# Fitting a helical minibinder to a fungal mitochondrial porin

The surface this binder covers is a stretch of β-strands and adjoining loops on the mitochondrial porin (voltage-dependent anion channel) of Blumeria graminis f. sp. tritici. It mixes aromatic and aliphatic side chains with polar ones such as serine, threonine and asparagine.

Target sequence: MSVPAFSDIAKSSNDLLNKDFYHLSAAALEVKSNTPNDVVFKVNGKSTHEGATSGLLEARYSDKPTGVTLTQSWNTINALDTKIEITDSIAKGLKAEILGSFLPATQAKGAKLNLHFKQPGFHGRAFFDLLKGPTALVDAVIGQDGFLAGASAGYNVQKAAITNYSAAIGYAAPQYTASVTATNNLRVFSAAYYHKVNSQVEAGSKATWDSESGSQVGLEVAAKYRLDPVSFAKARLSPLTWLC

Starting binder, 73 residues: SLYMDIVEYSLREMYEYLMKQDLDPELKERLRRLFEEIERLAGEDEEEALRLSEEFAKVAMEMMMEMARKRRQ

Predicted starting complex, target first:
Amino acid sequence: MSVPAFSDIAKSSNDLLNKDFYHLSAAALEVKSNTPNDVVFKVNGKSTHEGATSGLLEARYSDKPTGVTLTQSWNTINALDTKIEITDSIAKGLKAEILGSFLPATQAKGAKLNLHFKQPGFHGRAFFDLLKGPTALVDAVIGQDGFLAGASAGYNVQKAAITNYSAAIGYAAPQYTASVTATNNLRVFSAAYYHKVNSQVEAGSKATWDSESGSQVGLEVAAKYRLDPVSFAKARLSPLTWLC
Amino acid sequence: SLYMDIVEYSLREMYEYLMKQDLDPELKERLRRLFEEIERLAGEDEEEALRLSEEFAKVAMEMMMEMARKRRQ
Repeated sequence: MSVPAFSDIAKSSNDLLNKDFYHLSAAALEVKSNTPNDVVFKVNGKSTHEGATSGLLEARYSDKPTGVTLTQSWNTINALDTKIEITDSIAKGLKAEILGSFLPATQAKGAKLNLHFKQPGFHGRAFFDLLKGPTALVDAVIGQDGFLAGASAGYNVQKAAITNYSAAIGYAAPQYTASVTATNNLRVFSAAYYHKVNSQVEAGSKATWDSESGSQVGLEVAAKYRLDPVSFAKARLSPLTWLC
Repeated sequence: SLYMDIVEYSLREMYEYLMKQDLDPELKERLRRLFEEIERLAGEDEEEALRLSEEFAKVAMEMMMEMARKRRQ
């Protein structure tokens, strides 16, 4: 049984509540080329209403027998990004990502290490910022028979302290998902529910409460109705005292 | 450094590919000059070599866009 990542426990509800309500893109262009050595080049260009242009040039090489993928990119905003991905070669279910960045204008440098580990009934992740802090963020989810339990914690090496921690429990079934999450050092509680009522109707809700402020519960409700295979209608409601 | 070696590998693959294409000779000359300077500086001044790799990428982007336009014709 596949277990979601900690951040995805309430994904069905969050996607229903937040996705597809607005989508705007001015223009985009993608060109791909292969070299004889199986390096794939890709160029993307985007333009805004104001005439601003951004570009990305990417070179990608994948060595399938070893599970290694190397990606080098240049862009008009961040200059240089390098990613090395190692999938399943170190251990089955383990994906490692090594990310480097360099901004020549300021000489700013970044280095990150990400680990993703998936097994039946378990999904763990670790995210390390090797230069800033250094910091670490680790999460894990266990699952059995539809029940889910997970936790997340951040750590700052310079402070030698846990910076932020969260926990969640939930239940996932083919047609519905329910969860309770405590975030921000177990201060903010959220209860989320998603239900695929039938092939045309999806409904979801989320209630959020910040225990230290004693403030009102934030309630969001949304429903989606599929009109045909390629179209749908959605509605969302937020707190009762004001309209957005 | 390892980072510079990765950048150089990517630039060399791109350079060799683009120089074989039927493209604007002036763009090819600019790309050649940039590539040679980047290789020279890679062992001496990595930060400047990385800075020049941005200029290389800009020229390479323009060359790939020319290739895309020719394929449509």

The binder begins with helices 1 and 3 against these strands, and each trial applies one or two swaps to the best design so far. All structures and changes in binding here come from a computational model, with nothing measured at the bench.

## Trial 1: E to Y at position 13

Swapping E to Y at position 13, in helix 1, lowers predicted affinity. The glutamate hydrogen-bonds to target N37 and rests against target V39. The tyrosine variant cannot be placed reliably, so its contacts are unknown, but a bulky ring may be a poor substitute for a carboxylate beside this polar loop. The starting design stays.

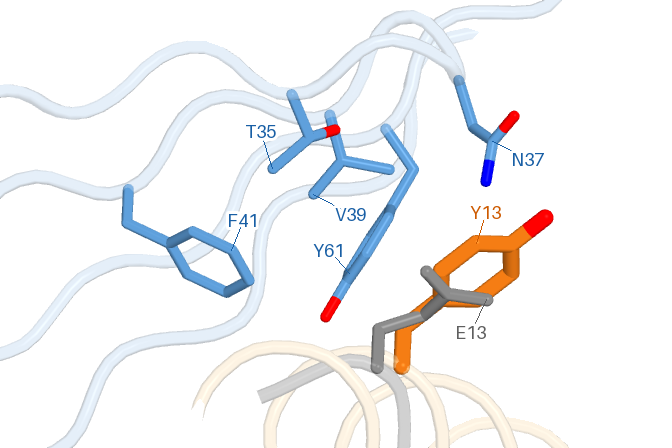
E to Y at position 13, with the old side chain gray, the new one orange, and target T35, N37, V39, F41 and Y61 blue. Here and below, any dashes link polar atoms that lie close in one sampled model; a bond that most other predictions lack is treated as absent in the text.

## Trial 2: Y to R at position 3

Changing Y to R at position 3 is expected to help. Near the start of helix 1, the tyrosine lies against target T82, G100 and F102. Arginine keeps the F102 contact and hydrogen-bonds to the backbone of target S101, so the gain may come from a long side chain delivering a donor to the strand.

Nearby, binder I6 shifts from target L70 to I84, binder V7 meets target Q72, and binder E54 meets target L80. R3 is carried forward.

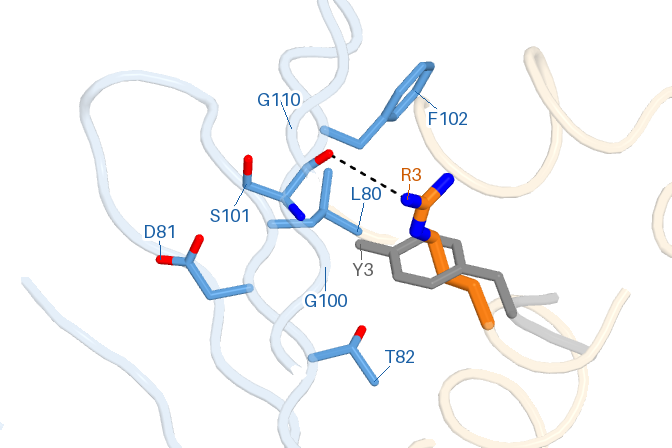
Y to R at position 3, shown with target residues including T82, G100, S101 and F102.

## Trial 3: A to M at position 57

With A to M at position 57, predicted affinity falls sharply. This helix 3 alanine sits directly against target W74. The model gives no dependable arrangement for the variant, and a reasonable guess is that a space suited to a methyl group cannot hold methionine.

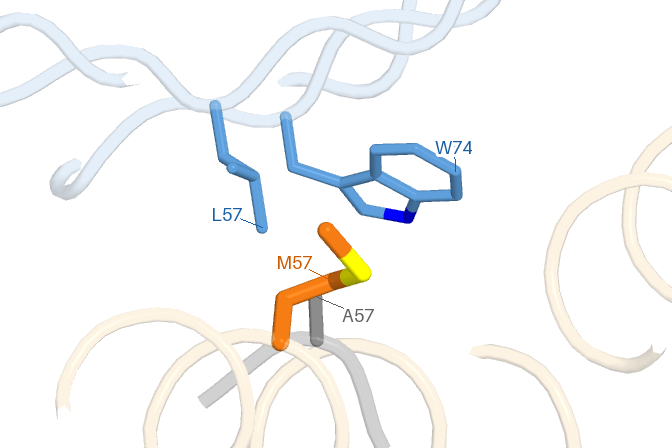
A to M at position 57, beside target L57 and W74.

## Trial 4: A to L at position 57

The swap of A to L at position 57 makes the design far less likely to bind, by the model. Again, what replaces alanine's contact with target W74 is unresolved. Two larger hydrophobic residues, one flexible and one branched, now fare alike, which points to size as the problem. Binder A57 stays.

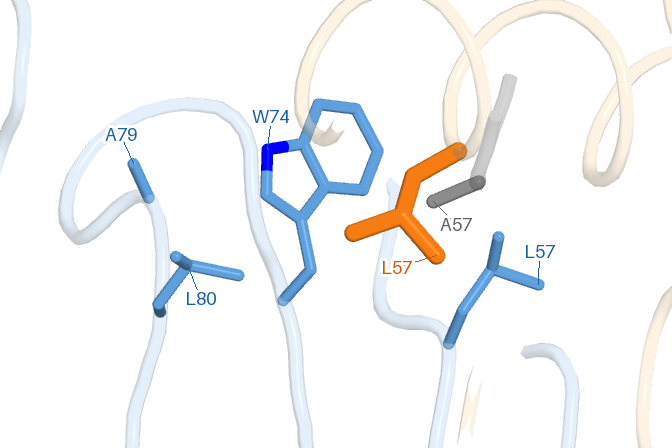
A to L at position 57, with target L57, W74, A79 and L80.

## Trial 5: Y to F at position 9 and E to V at position 13

Together, Y to F at position 9 and E to V at position 13 are expected to hurt badly. Binder Y9 touches target V39, whereas F9 lies against target Y61 and L70. Binder V13 still reaches target V39 but cannot form the hydrogen bonds that E13 makes to target T35 and N37 in the best design so far.

New contacts elsewhere, including a hydrogen bond from binder Y17 to target S33, do not compensate. Losing the glutamate's bonds is a plausible cause, although the two swaps cannot be separated. Neither is kept.

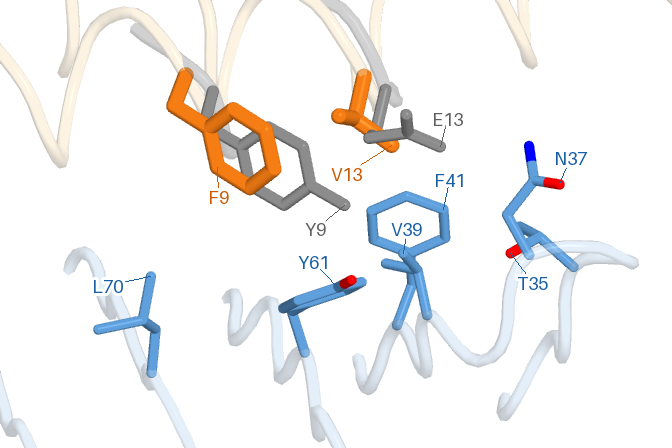
Y to F at position 9 and E to V at position 13, among target T35, N37, V39, F41, Y61 and L70.

## Trial 6: R to E at position 3 and E to V at position 13

Predicted affinity drops steeply when R to E at position 3 is paired with E to V at position 13. These swaps remove the side chains that hydrogen-bond to target S101 at one end of the site and to target T35 and N37 at the other. The variant's placement is uncertain, and either loss could be responsible. Both swaps are dropped.

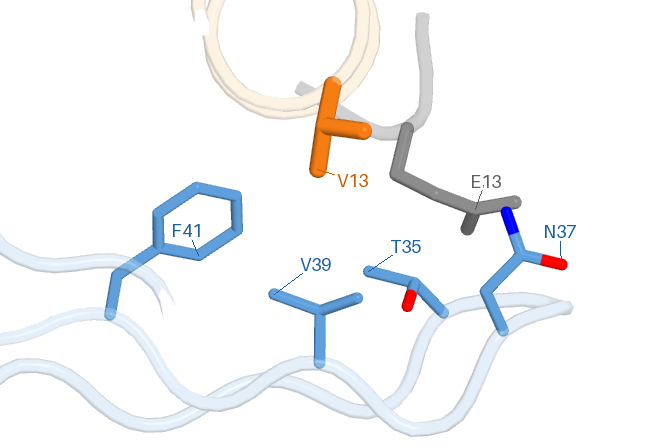
E to V at position 13, near target T35, N37, V39 and F41.

## Trial 7: E to P at position 13

By the model, E to P at position 13 leaves the design much less likely to bind. Proline cannot reproduce the glutamate's bonds to target T35 and N37, and it lacks the backbone NH that a residue in mid-helix needs. Helix 1 may therefore distort too, though there is no trustworthy complex to confirm that.

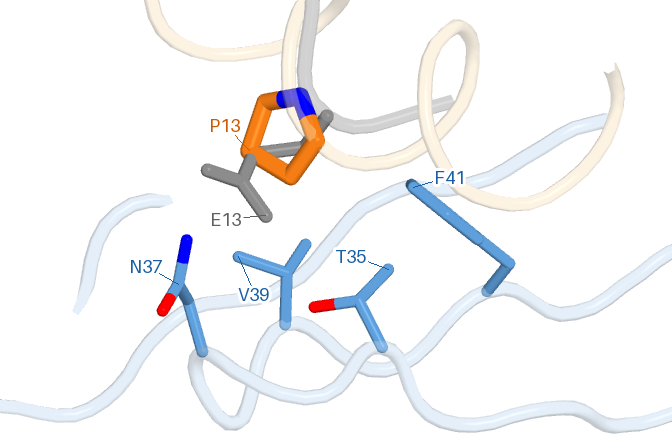
E to P at position 13, overlaid on the earlier design's pose, with target T35, N37, V39 and F41.

## Trial 8: S to F at position 53 and M to W at position 61

Combining S to F at position 53 with M to W at position 61 brings a large fall in predicted affinity. On helix 3, binder S53 hydrogen-bonds to target W74, while binder M61 fits against target V43, L56 and L57. Phenylalanine removes the serine's hydroxyl, and either new ring could crowd the strands. The new contacts are unresolved, so neither swap can be singled out, and both are discarded.

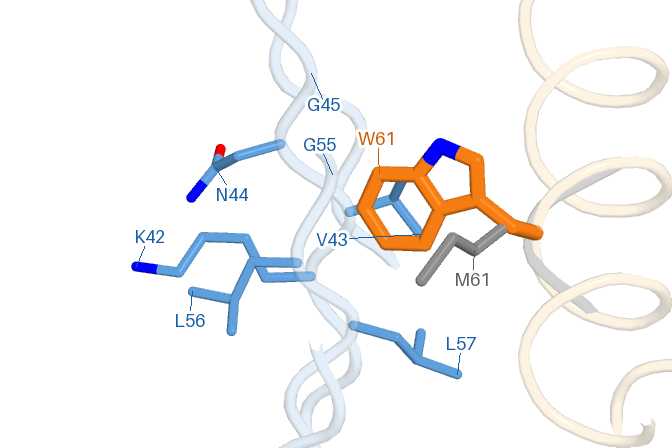
M to W at position 61, superimposed on the earlier design's pose, with target residues including V43, G55, L56 and L57.

## Trial 9: E to L at position 13 and S to I at position 53

The pairing of E to L at position 13 and S to I at position 53 is expected to hurt a great deal. Both replace hydrogen-bonding groups with hydrocarbon, the first beside target T35 and N37 and the second beside target W74. The model does not settle on a binding mode, but extra hydrophobic surface seems to be no substitute for at least one of these polar residues. Neither swap is retained.

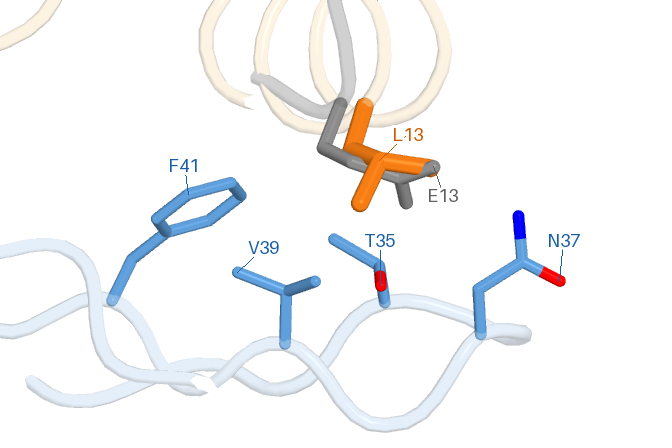
E to L at position 13, laid over the earlier design's pose, next to target T35, N37, V39 and F41.

## Trial 10: M to Q at position 14

Swapping M to Q at position 14 sends predicted affinity far down. The methionine extends from helix 1 onto target F41 and L57. Glutamine is similar in length, but its amide is costly to bury without a partner. That mismatch is only an inference, since the variant cannot be positioned with confidence.

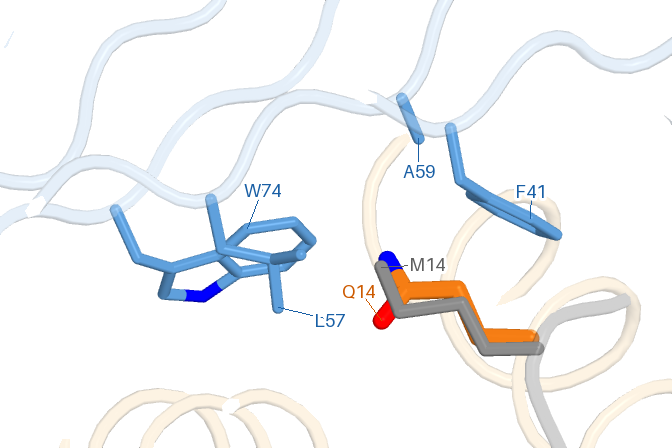
M to Q at position 14, with target F41, L57, A59 and W74.

## Trial 11: M to A at position 14

With M to A at position 14, the design is also far less likely to bind, by the model, and its placement is again unclear. Alanine is nonpolar but probably too short to reach target F41 and L57. Taken with the glutamine result, this suggests that the position needs both reach and hydrophobicity. Binder M14 stays.

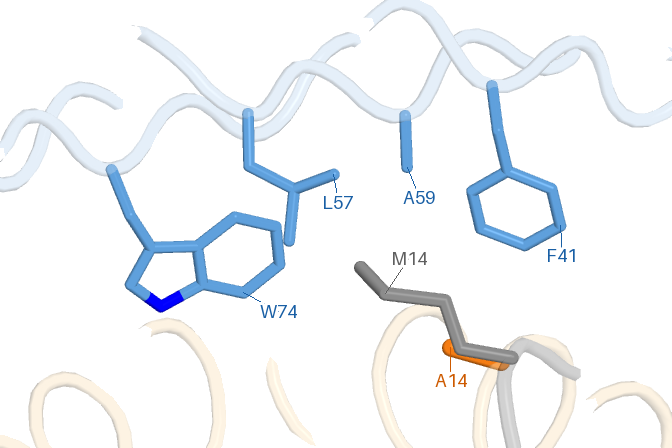
M to A at position 14, facing target F41, L57, A59 and W74.

## Trial 12: E to D at position 13

Changing E to D at position 13 is expected to hurt severely. Aspartate keeps the charge but is one methylene shorter, which may leave target T35 and N37 out of reach. No reliable geometry is available to check this, but charge alone appears insufficient. Binder E13 stays.

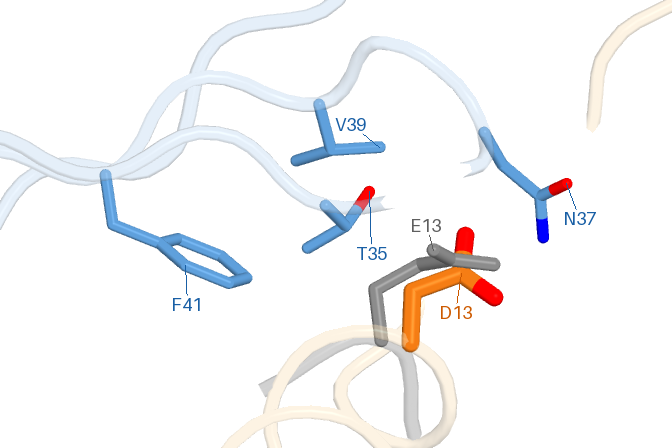
E to D at position 13, set onto the earlier design's pose, alongside target T35, N37, V39 and F41.

## Trial 13: E to M at position 54

Predicted affinity rises with E to M at position 54. The helix 3 glutamate lies against target N78, L80 and P104, while methionine settles against target W74, N75 and A79. A flexible, uncharged side chain probably suits the surroundings of that tryptophan better than a carboxylate does.

Binder M61 also gains contact with target G55, and binder R3 loses contact with target F102. M54 joins R3 in the best design so far.

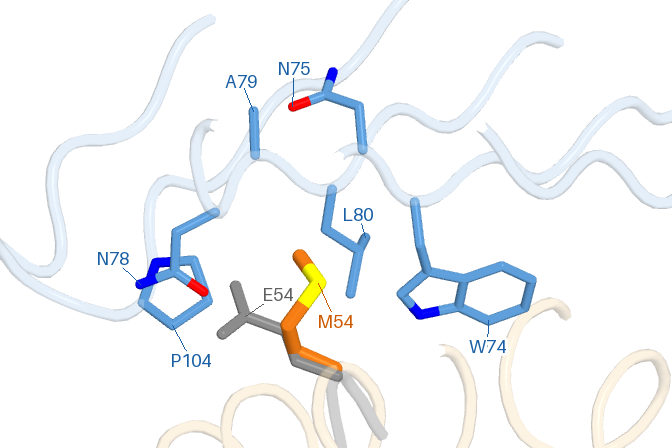
E to M at position 54, amid target W74, N75, N78, A79, L80 and P104.

## Trial 14: L to F at position 50

The swap of L to F at position 50 makes binding less likely, by the model. Both side chains reach from helix 3 to target L80 and F102, so the local contacts do not explain the result.

Elsewhere, binder E47 loses its salt bridge to target K109 and binder L2 loses contact with target I84, while some contacts appear, such as binder R3 with target F102. The larger ring may shift how the helices sit. Binder L50 stays.

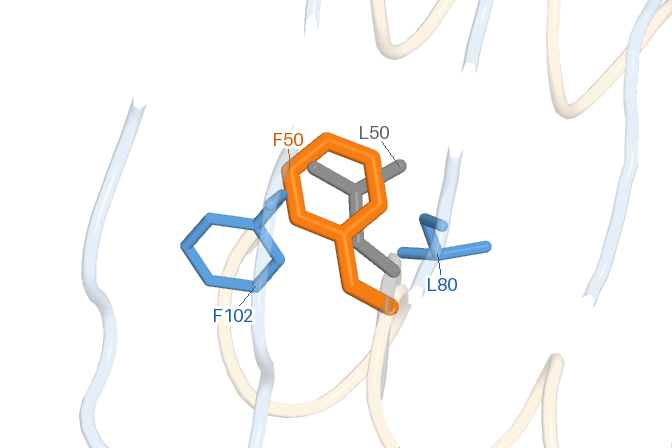
L to F at position 50, against target L80 and F102.

## Trial 15: S to F at position 10 and Y to H at position 17

Made together, S to F at position 10 and Y to H at position 17 raise predicted affinity. On helix 1, binder S10 touches only target Q72, whereas F10 also spreads across target V39, A59, R60, Y61 and L70. Binder H17 preserves the tyrosine's hydrogen bond to target S33 and its contact with target T35.

Binder M54 also picks up target L80, and binder M65 picks up target V31. Covering a largely hydrophobic patch with the new phenyl ring is an appealing explanation, but neither swap is tested alone. Both are kept.

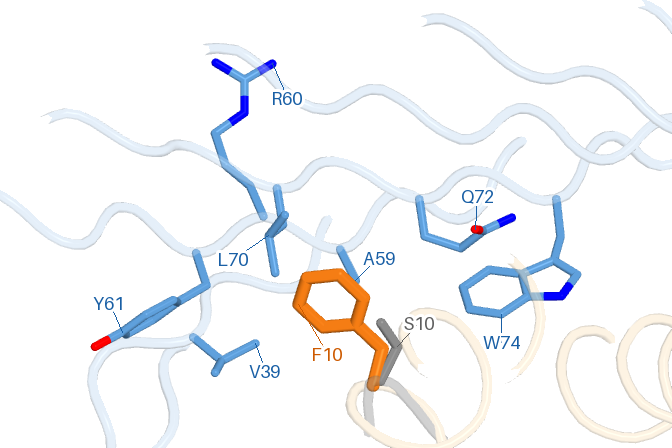
S to F at position 10, with target V39, A59, R60, Y61, L70, Q72 and W74.

## The final design

The best design overall comes from trial 15 and carries Y to R at position 3, S to F at position 10, Y to H at position 17 and E to M at position 54. Its predicted affinity is far above that of the start, and its interface is modelled with confidence.

Final sequence: SLRMDIVEYFLREMYEHLMKQDLDPELKERLRRLFEEIERLAGEDEEEALRLSMEFAKVAMEMMMEMARKRRQ

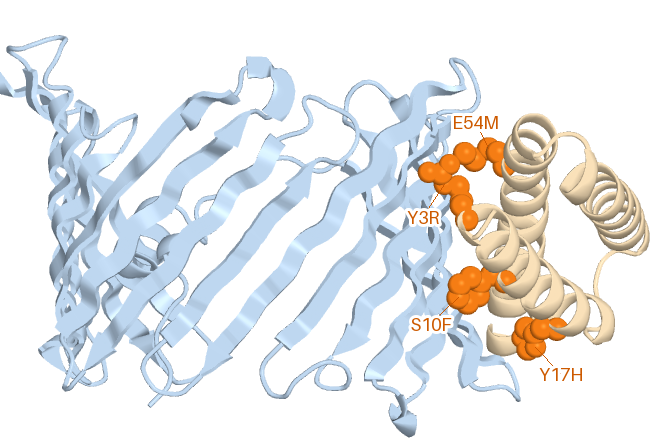
The final complex, with the target pale blue, the binder pale orange, and side chains that differ from the start as orange spheres.

## What this target wants from a binder

The predictions favor a broad hydrophobic center with closely matched side chain sizes. Binder position 14 suits a long nonpolar residue over target F41 and L57. Around target W74, the preference is for methionine at binder position 54 and a small alanine at 57. Binder L50 covers target L80 and F102, while binder M61, M64 and M65 extend the nonpolar face. Phenylalanine at binder position 10 and histidine at 17 are favored as a pair.

Around that center, the predictions favor well-placed polar groups: arginine at binder position 3 for the backbone of target S101, and glutamate at 13 for target N37. The final design also retains the hydrogen bond from binder S53 to target W74 and the salt bridge from binder E47 to target K109, though no trial isolates either.

By the model, the things to avoid on the binder are extra bulk at 57, phenylalanine at 50, a short or polar residue at 14, and replacing E13, even with aspartate. Large hydrophobic residues at 53 and tryptophan at 61 are also suspect, although that evidence comes only from paired swaps.